# Reshaping a minibinder against a Tdi1-domain immunity protein

An aspartate on a target loop, met by two lysines and a phenylalanine from the starting binder, marked out this site. Around it lay more acidic side chains and a few aromatic rings. The target was a bacterial type VI secretion system immunity protein containing a Tdi1 C-terminal domain, and the binder was an 85-residue minibinder.

Target sequence: MSDDRTLPALIAIDHDDYHAEHVGRLADGRQFFLTTPFAGALQGQAGNEFVALYLFDAAGALLEARIDEFGPRERVDPQARKRAYDARLAELGEVAFDRIEIVPFSLTRFGVEFGLIPNWPQDEGEQLSISLQPGDYMAFFEPWDSGDYDT

Starting binder: GIRVELRRIVGREAIVHAYFPRRPNAAEARRIQERAAREVAKRFPGKKAVAKVFVYAEPGDKRPLATIKMRLLGPRILKSIVIQN

Predicted structure:
């Protein structure tokens, strides 16, 4: 068993037709991931809906995050969010949708932590996992290079 | 009863889908927690486990109505957090 306190160097994400619909590469070799994170309501804090575009260099290191917020789910105009999503994709120009391999990353925007966030084991028998946050809608386990995720 | 599906087990950790037609209130969330805990306990009788429950209106939905994180001892819920999405 590897050291439970050590993050993987890279996490692979295969392109699919679900949460990994918009992952891939730019013509210049950068990698990208466009997704819709969401922070649910908790302890009196209202939720917040997002569009997030992450750009990585060819080695998988985060270069930039472009994140739009839309407020709580019940107040989101779905067409406005779709337009913002499509605009973020269009900013990339010509892309190829394909597997990406990226370094686990985190950043704080709008008071929320975004990225690939570790869930450290706390008891015997638990495994390190890494969740796409906010929203926890993609979970990654060993092998980190499988390209698969759990929902 | 509330339908649940055990989607993945990794060590002592379980990912569970629960189906409920709307964002659950506190009482409904408790029923979902108890139903999910019983299902997970079948795999880990008398043992500690972690469960993450995603509550969906329909199978195949991309966005859960709620996310519930639990620490269990068999079917007993030791700790839970309910996030309304």
């Amino acid at each position: 068993m590897s050291d439970d306190r050590t993050l993987p160097a890279l996490i692979a994400i295969d392109h699919d037709d679900y949460h990994a619909e918009h992952v891939g590469r730019l013509a210049d070799g950068r990698q990208f991931f466009l997704t819709t994170p969401f922070a649910g309501a908790l302890q009196g804090q209202a939720g917040n809906e997002f569009v997030a575009l992450y750009l990585f260099d060819a080695a998988g290191a985060l270069l930039e995050a472009r994140i739009d917020e839309f407020g709580p789910r019940e107040r989101v105009d779905p067409q406005a969010r779709k337009r913002a999503y499509d605009a973020r994709l269009a900013e990339l120009g010509e892309v190829a949708f394909d597997r990406i391999e990226i370094v686990p990353f985190s950043l704080t925007r709008f008071g929320v932590e975004f990225g690939l966030i570790p869930n450290w084991p706390q008891d015997e028998g638990e495994q390190l996992s890494i969740s796409l946050q906010p929203g926890d809608y993609m979970a990654f386990f060993e092998p980190w290079d499988s390209g698969d995720y759990d929902t | 009863g509330i339908r649940v599906e055990l989607r993945r087990i990794v060590g002592r950790e379980a990912i569970v889908h629960a189906y409920f037609p709307r964002r659950p209130n506190a009482a409904e969330a408790r029923r979902i927690q108890e139903r999910a805990a019983r299902e997970v306990a079948k795999r880990f009788p008398g043992k500690k486990a972690v469960a993450k429950v995603f509550v969906y209106a329909e199978p195949g939905d991309k966005r859960p109505l709620a996310t519930i994180k639990m620490r269990l001892l068999g079917p007993r819920i030791l700790k839970s957090i309910v996030i309304q999405n």

All structures and binding changes here came from computational prediction, and none was measured. Each trial mutated the best binder so far, called the reference, and was compared with it.

## Trial 1: serine in place of Lys62

With serine in place of Lys62, predicted affinity fell sharply. From a binder loop, the lysine had packed against target Tyr18 and His19 and formed a salt bridge with Glu21. The short serine reached only Tyr18. The pose also shifted, costing packing elsewhere, and the mutation was dropped.

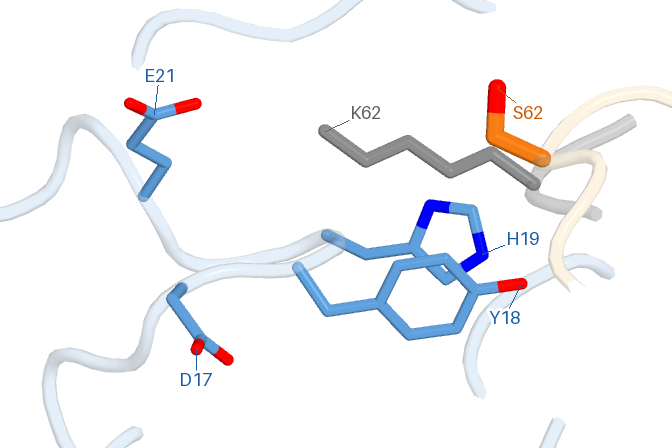
Serine in place of Lys62 near target Tyr18, His19 and Glu21, with the old side chain gray, the new one orange and target residues blue. Each close-up shows one of several predicted models, with close polar atoms joined by dashes; some don't hold up in repeat predictions, and the text doesn't count them.

## Trial 2: isoleucine in place of Lys62

Modelled binding after putting isoleucine in place of Lys62 was greatly reduced. Though larger and more hydrophobic than serine, it too kept only target Tyr18. Both results suggested that lysine's reach and positive charge suited this spot, so it stayed.

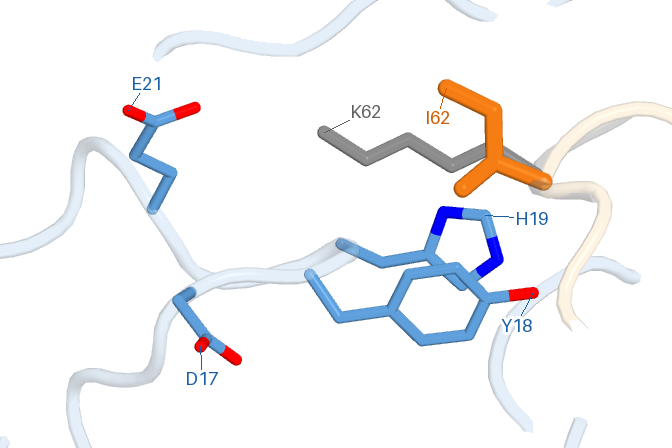
Isoleucine in place of Lys62 near target Tyr18, His19 and Glu21.

## Trial 3: asparagine in place of Lys69

Predicted affinity with asparagine in place of Lys69 was reduced. The lysine, on the binder's fourth strand, had formed a salt bridge with target Asp136. Asparagine made no lasting contact, probably because it was too short, and was rejected.

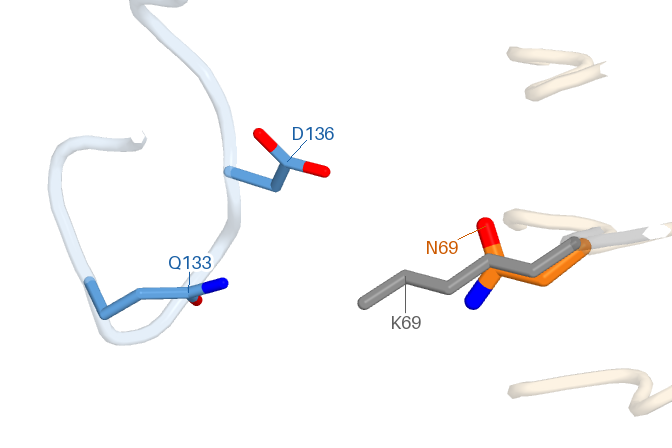
Asparagine in place of Lys69 near target Gln133 and Asp136.

## Trial 4: aspartate in place of Arg63

Aspartate in place of Arg63 appeared to hurt modelled binding badly. This binder loop arginine had lain against target Phe38 and Arg73 and paired with Glu49, despite the like charge of Arg81 nearby. The variant could not be placed reliably, so its contacts were unknown. Repulsion from Glu49 was one possible cause, and arginine remained.

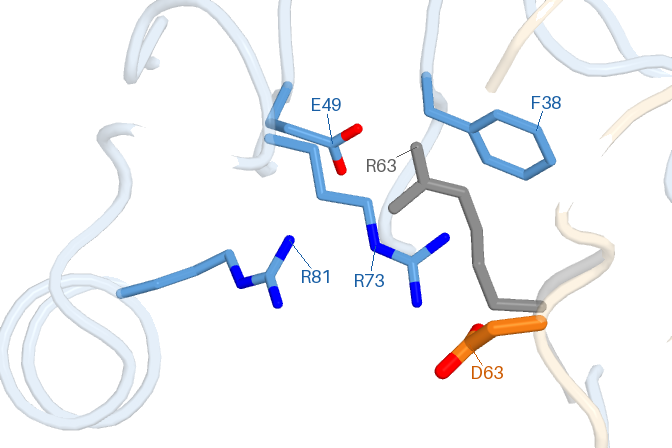
Aspartate in place of Arg63, overlaid on the reference pose near target Phe38, Glu49, Arg73 and Arg81.

## Trial 5: leucine in place of Ile83

Introduced into the reference, leucine in place of Ile83 produced a predicted loss in binding. Both isomers packed against target Gly40 and Leu42 from the binder's fifth strand. Elsewhere, binder Lys48 gained a salt bridge to target Asp123 while binder Val50 left target Glu126. These contacts did not clearly explain the loss. Isoleucine stayed.

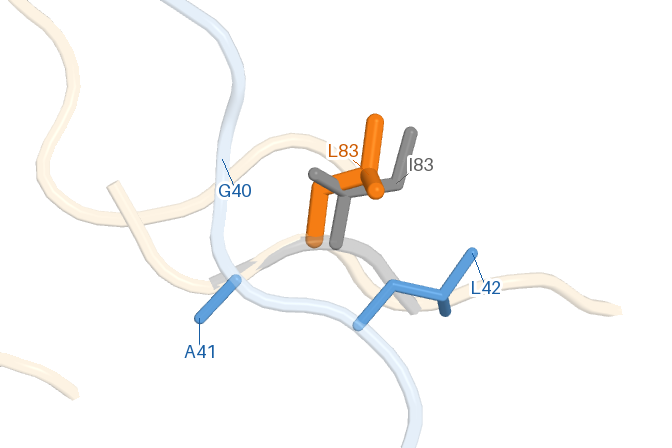
Leucine in place of Ile83 near target Gly40, Ala41 and Leu42.

## Trial 6: proline in place of Val10

When the binder carried proline in place of Val10, its computed affinity dropped steeply. Valine had packed against target Gln127 and Phe141, whereas proline kept only Phe141, and binder Phe54 and Arg63 also lost packing. Proline lacks a backbone hydrogen-bond donor and may have distorted the binder's first strand. It was discarded.

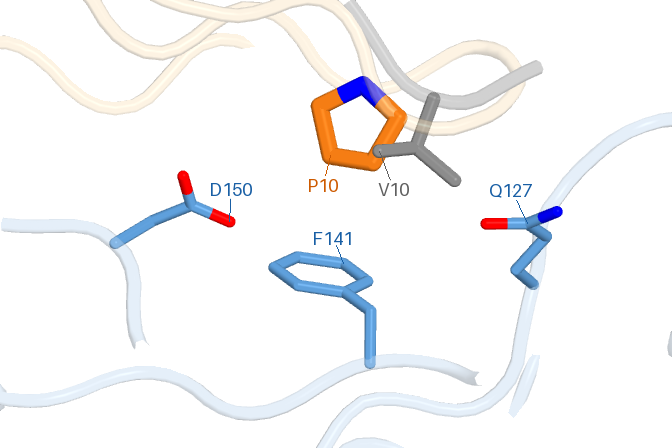
Proline in place of Val10 near target Gln127, Phe141 and Asp150.

## Trial 7: histidine in place of Phe54

Predicted binding with histidine in place of Phe54 improved. On the binder's third strand, phenylalanine had simply rested against target Asp136 and Thr151. Histidine hydrogen-bonded to the backbone of both, and binder Lys52 also gained a bond to the Asp136 backbone. Satisfying these polar groups apparently outweighed some packing lost elsewhere. This became the reference.

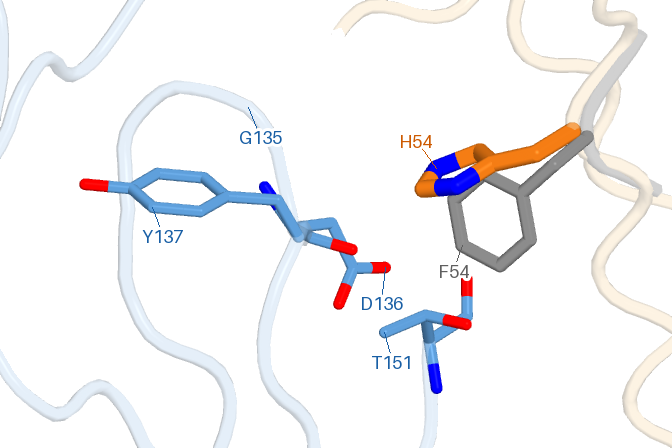
Histidine in place of Phe54 near target Gly135, Asp136, Tyr137 and Thr151.

## Trial 8: tyrosine in place of Asn85

Computed affinity with tyrosine in place of Asn85 rose. At the binder's C-terminus, asparagine had touched only target Phe38. The ring spread across Phe38, Ala39, Gly40 and Arg73, and covering more surface plausibly helped, although binder Ile81 lost touch with target Leu42. Tyrosine was carried forward.

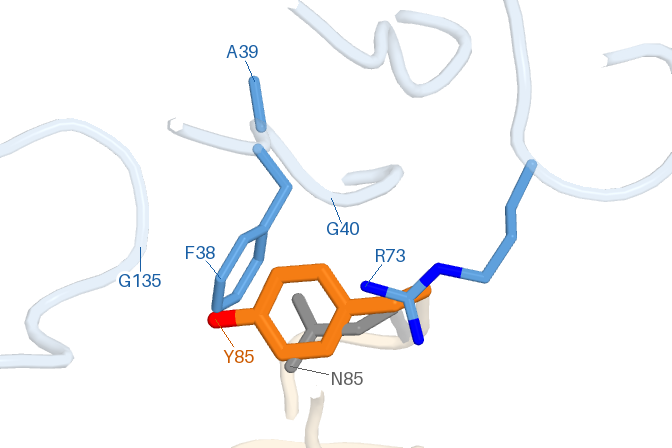
Tyrosine in place of Asn85 near target Phe38, Ala39, Gly40 and Arg73.

## Trial 9: tyrosines in place of Arg63 and Arg71

Tyrosines in place of Arg63 and Arg71 seemed to weaken modelled binding. Binder Tyr63 kept a hydrogen bond to target Thr36 and packed on Thr36 and Phe38, but gave up the Glu49 salt bridge. On the fourth strand, Arg71 had engaged target Gln122 and Glu126, while its replacement held nothing steadily. Losing positive charge near acids was a likely cause, though neither mutation was tested alone. Both were dropped.

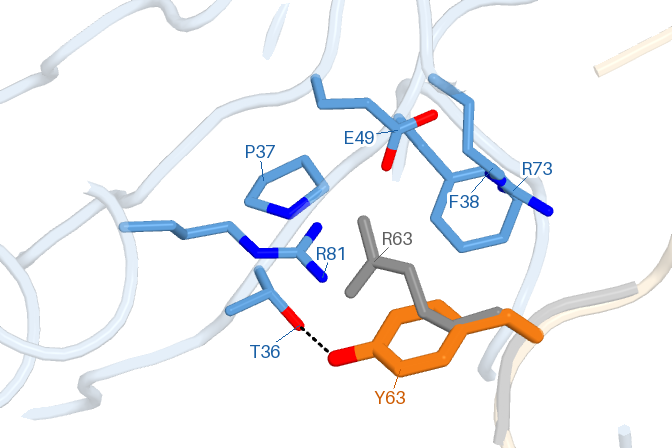
Tyrosine in place of Arg63 near target Thr36, Phe38, Glu49 and Arg73.

## Trial 10: isoleucine in place of Leu6

In the reference, isoleucine in place of Leu6 produced no net change in predicted binding. Neither side chain, on the binder's first strand, made stable contact with the target. Leucine was retained.

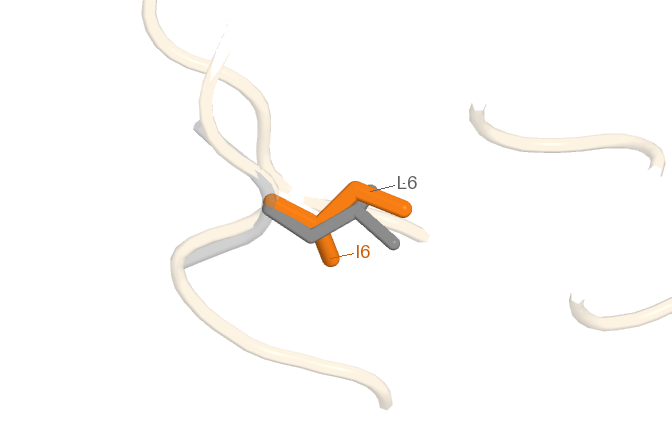
Isoleucine in place of Leu6, with no target residue close enough to show.

## Trial 11: arginine in place of Lys52

With arginine in place of Lys52, expected affinity held steady. This third-strand position kept its salt bridge to target Asp136, trading packing and a backbone hydrogen bond there for bonds to target Ser129 and Ser131. Binder Lys69 lost its own bridge to Asp136. Gains and losses apparently balanced, and lysine stayed.

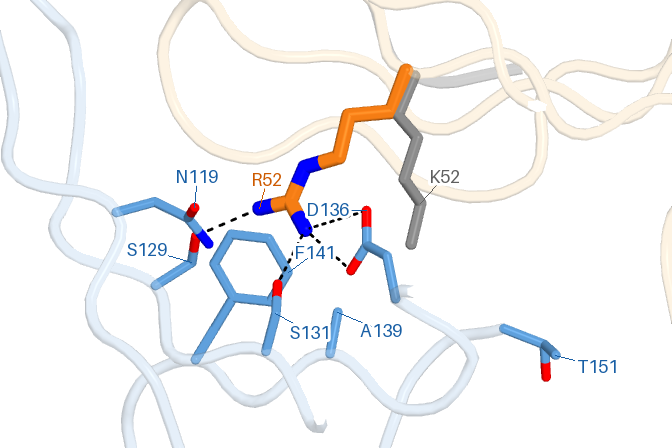
Arginine in place of Lys52 near target Ser129, Ser131 and Asp136.

## Trial 12: asparagine in place of Glu13, tyrosine in place of Lys69

Modelled binding with asparagine in place of Glu13 and tyrosine in place of Lys69 improved. The glutamate, on the binder's second strand, had sat against the like charge of target Glu126. Asparagine removed that pairing, hydrogen-bonded to the target Gln127 backbone and packed on Gln127 and Phe141.

Binder Tyr69 replaced the salt bridge to target Asp136 with a hydrogen bond, reaching a partner that asparagine had missed in trial 3. Binder His54 also gained a bond to the target Gly135 backbone. The credit could not be divided between the mutations, and both entered the reference.

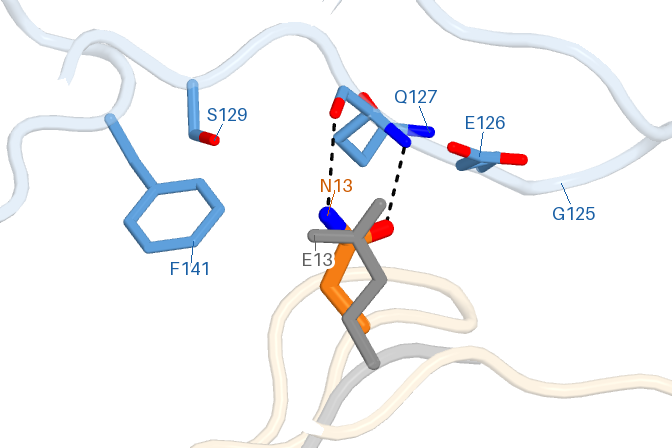
Asparagine in place of Glu13 near target Glu126, Gln127 and Phe141.

## Trial 13: lysine in place of Arg8

Predicted affinity with lysine in place of Arg8 was essentially unchanged. From the binder's first strand, either residue packed against target Asp150 and formed a salt bridge with it, suggesting that a long cation was enough. Arginine remained.

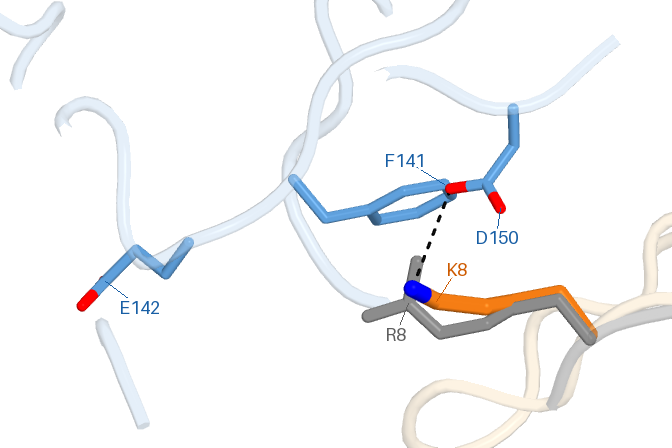
Lysine in place of Arg8 near target Phe141, Glu142 and Asp150.

## Trial 14: glutamine in place of Asp61, asparagine in place of Tyr85

Glutamine in place of Asp61 together with asparagine in place of Tyr85 looked neutral for modelled binding. Binder loop position 61 bonded to target Tyr18 through its own backbone either way, while Asn85 shrank back to touching only target Phe38. Given trial 8, a loss might have been expected. Glutamine may have compensated, or the tyrosine may have mattered less in this background. The reference stood.

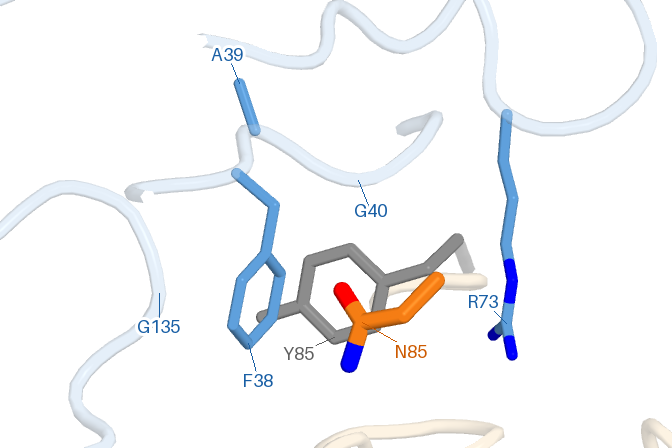
Asparagine in place of Tyr85 near target Phe38, Ala39, Gly40 and Arg73.

## Trial 15: alanine in place of Gly60

Added to the reference, alanine in place of Gly60 made no real difference to computed binding. Either residue only grazed target Tyr18 from a binder loop. Binder Lys62 regained a hydrogen bond to the Tyr18 backbone without evident benefit, and glycine stayed.

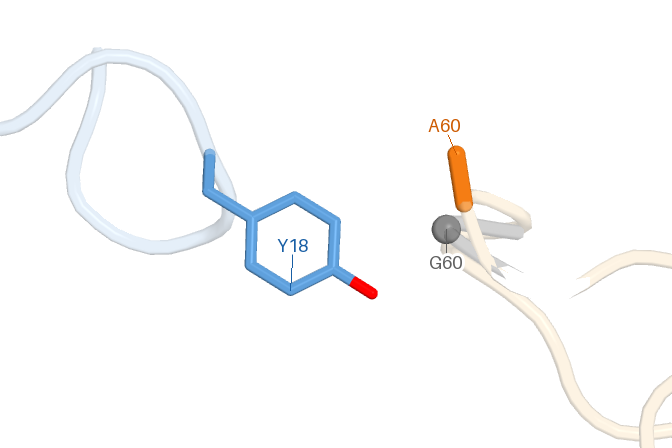
Alanine in place of Gly60 near target Tyr18.

## Trial 16: tyrosine in place of His54, glutamate in place of Tyr69

When the binder carried tyrosine in place of His54 and glutamate in place of Tyr69, predicted affinity fell. Histidine had bonded to the backbone of target Gly135, Asp136 and Thr151. Tyrosine kept only the Asp136 bond and packed on Thr151. Glutamate lost the hydrogen bond to Asp136 and may have been repelled by that acid. Binder His17 also let go of target Thr151. Either mutation could have been responsible, and neither was kept.

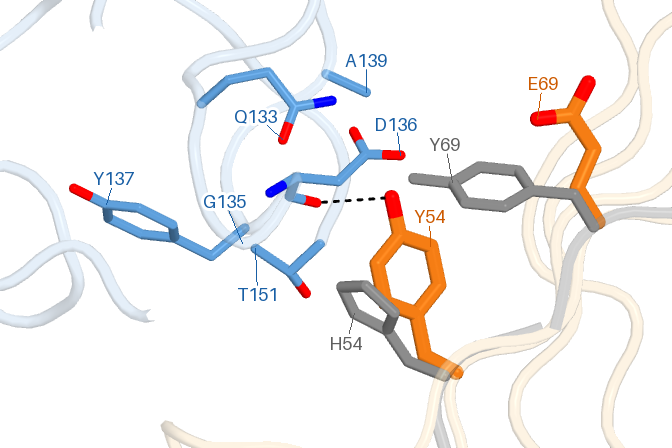
Tyrosine in place of His54 and glutamate in place of Tyr69 near target Gly135, Asp136 and Thr151.

## Trial 17: leucine in place of Gln84

Computed binding with leucine in place of Gln84 was about the same. This fifth-strand position bonded to target Ala41 backbone to backbone, which either residue could do. Binder Arg23 lost its salt bridge to target Glu74 at no evident cost. Glutamine was retained.

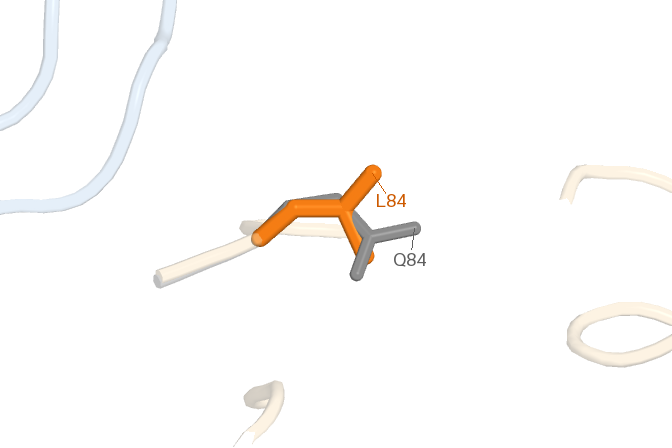
Leucine in place of Gln84, with no target residue close enough to show.

## Trial 18: aspartate in place of Gly60

Expected affinity with aspartate in place of Gly60 was essentially unchanged. Like glycine and alanine, it merely brushed target Tyr18, so this binder position seemed too peripheral for its charge to matter. The reference was kept.

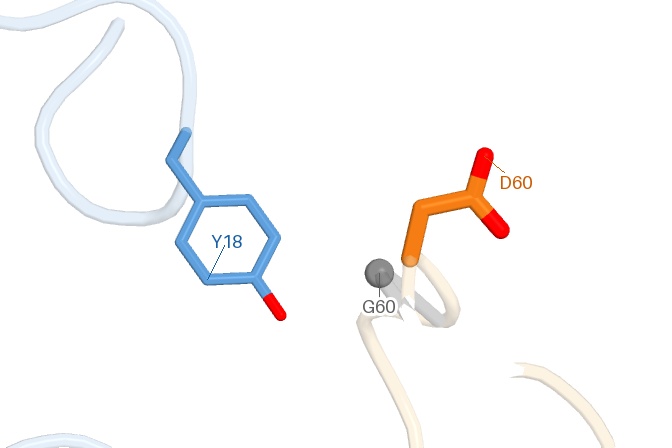
Aspartate in place of Gly60 near target Tyr18.

## The final design and what the target wanted

The best design came from trial 12 and differed from the start by Asn13, His54, Tyr69 and Tyr85. It was predicted to bind far better, with a confidently modelled interface.

Final binder: GIRVELRRIVGRNAIVHAYFPRRPNAAEARRIQERAAREVAKRFPGKKAVAKVHVYAEPGDKRPLATIYMRLLGPRILKSIVIQY

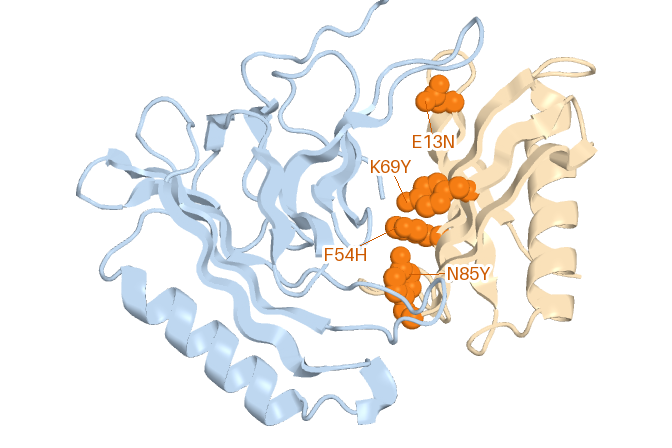
The whole final complex, with the target pale blue, the binder pale orange and side chains that differ from the start as orange spheres.

Around target Asp136, the predictions favored a cation at binder position 52, histidine at 54 to bond with the target backbone, and a long hydrogen-bond donor at 69. They supported lysine at binder position 62 against target Tyr18 and His19, arginines at 63 and 71 facing target Glu49 and Glu126, and either cation at 8 for target Asp150. Binder Val10 and Ile83 were preferred for packing. With less certainty, so were neutral asparagine at 13 and tyrosine at 85 over target Phe38. Binder positions 6, 60 and 84 tolerated the changes tried.

The predictions argued against shortening or neutralizing Lys62, placing proline in the binder's first strand, and pointing acidic side chains at the target's own acids.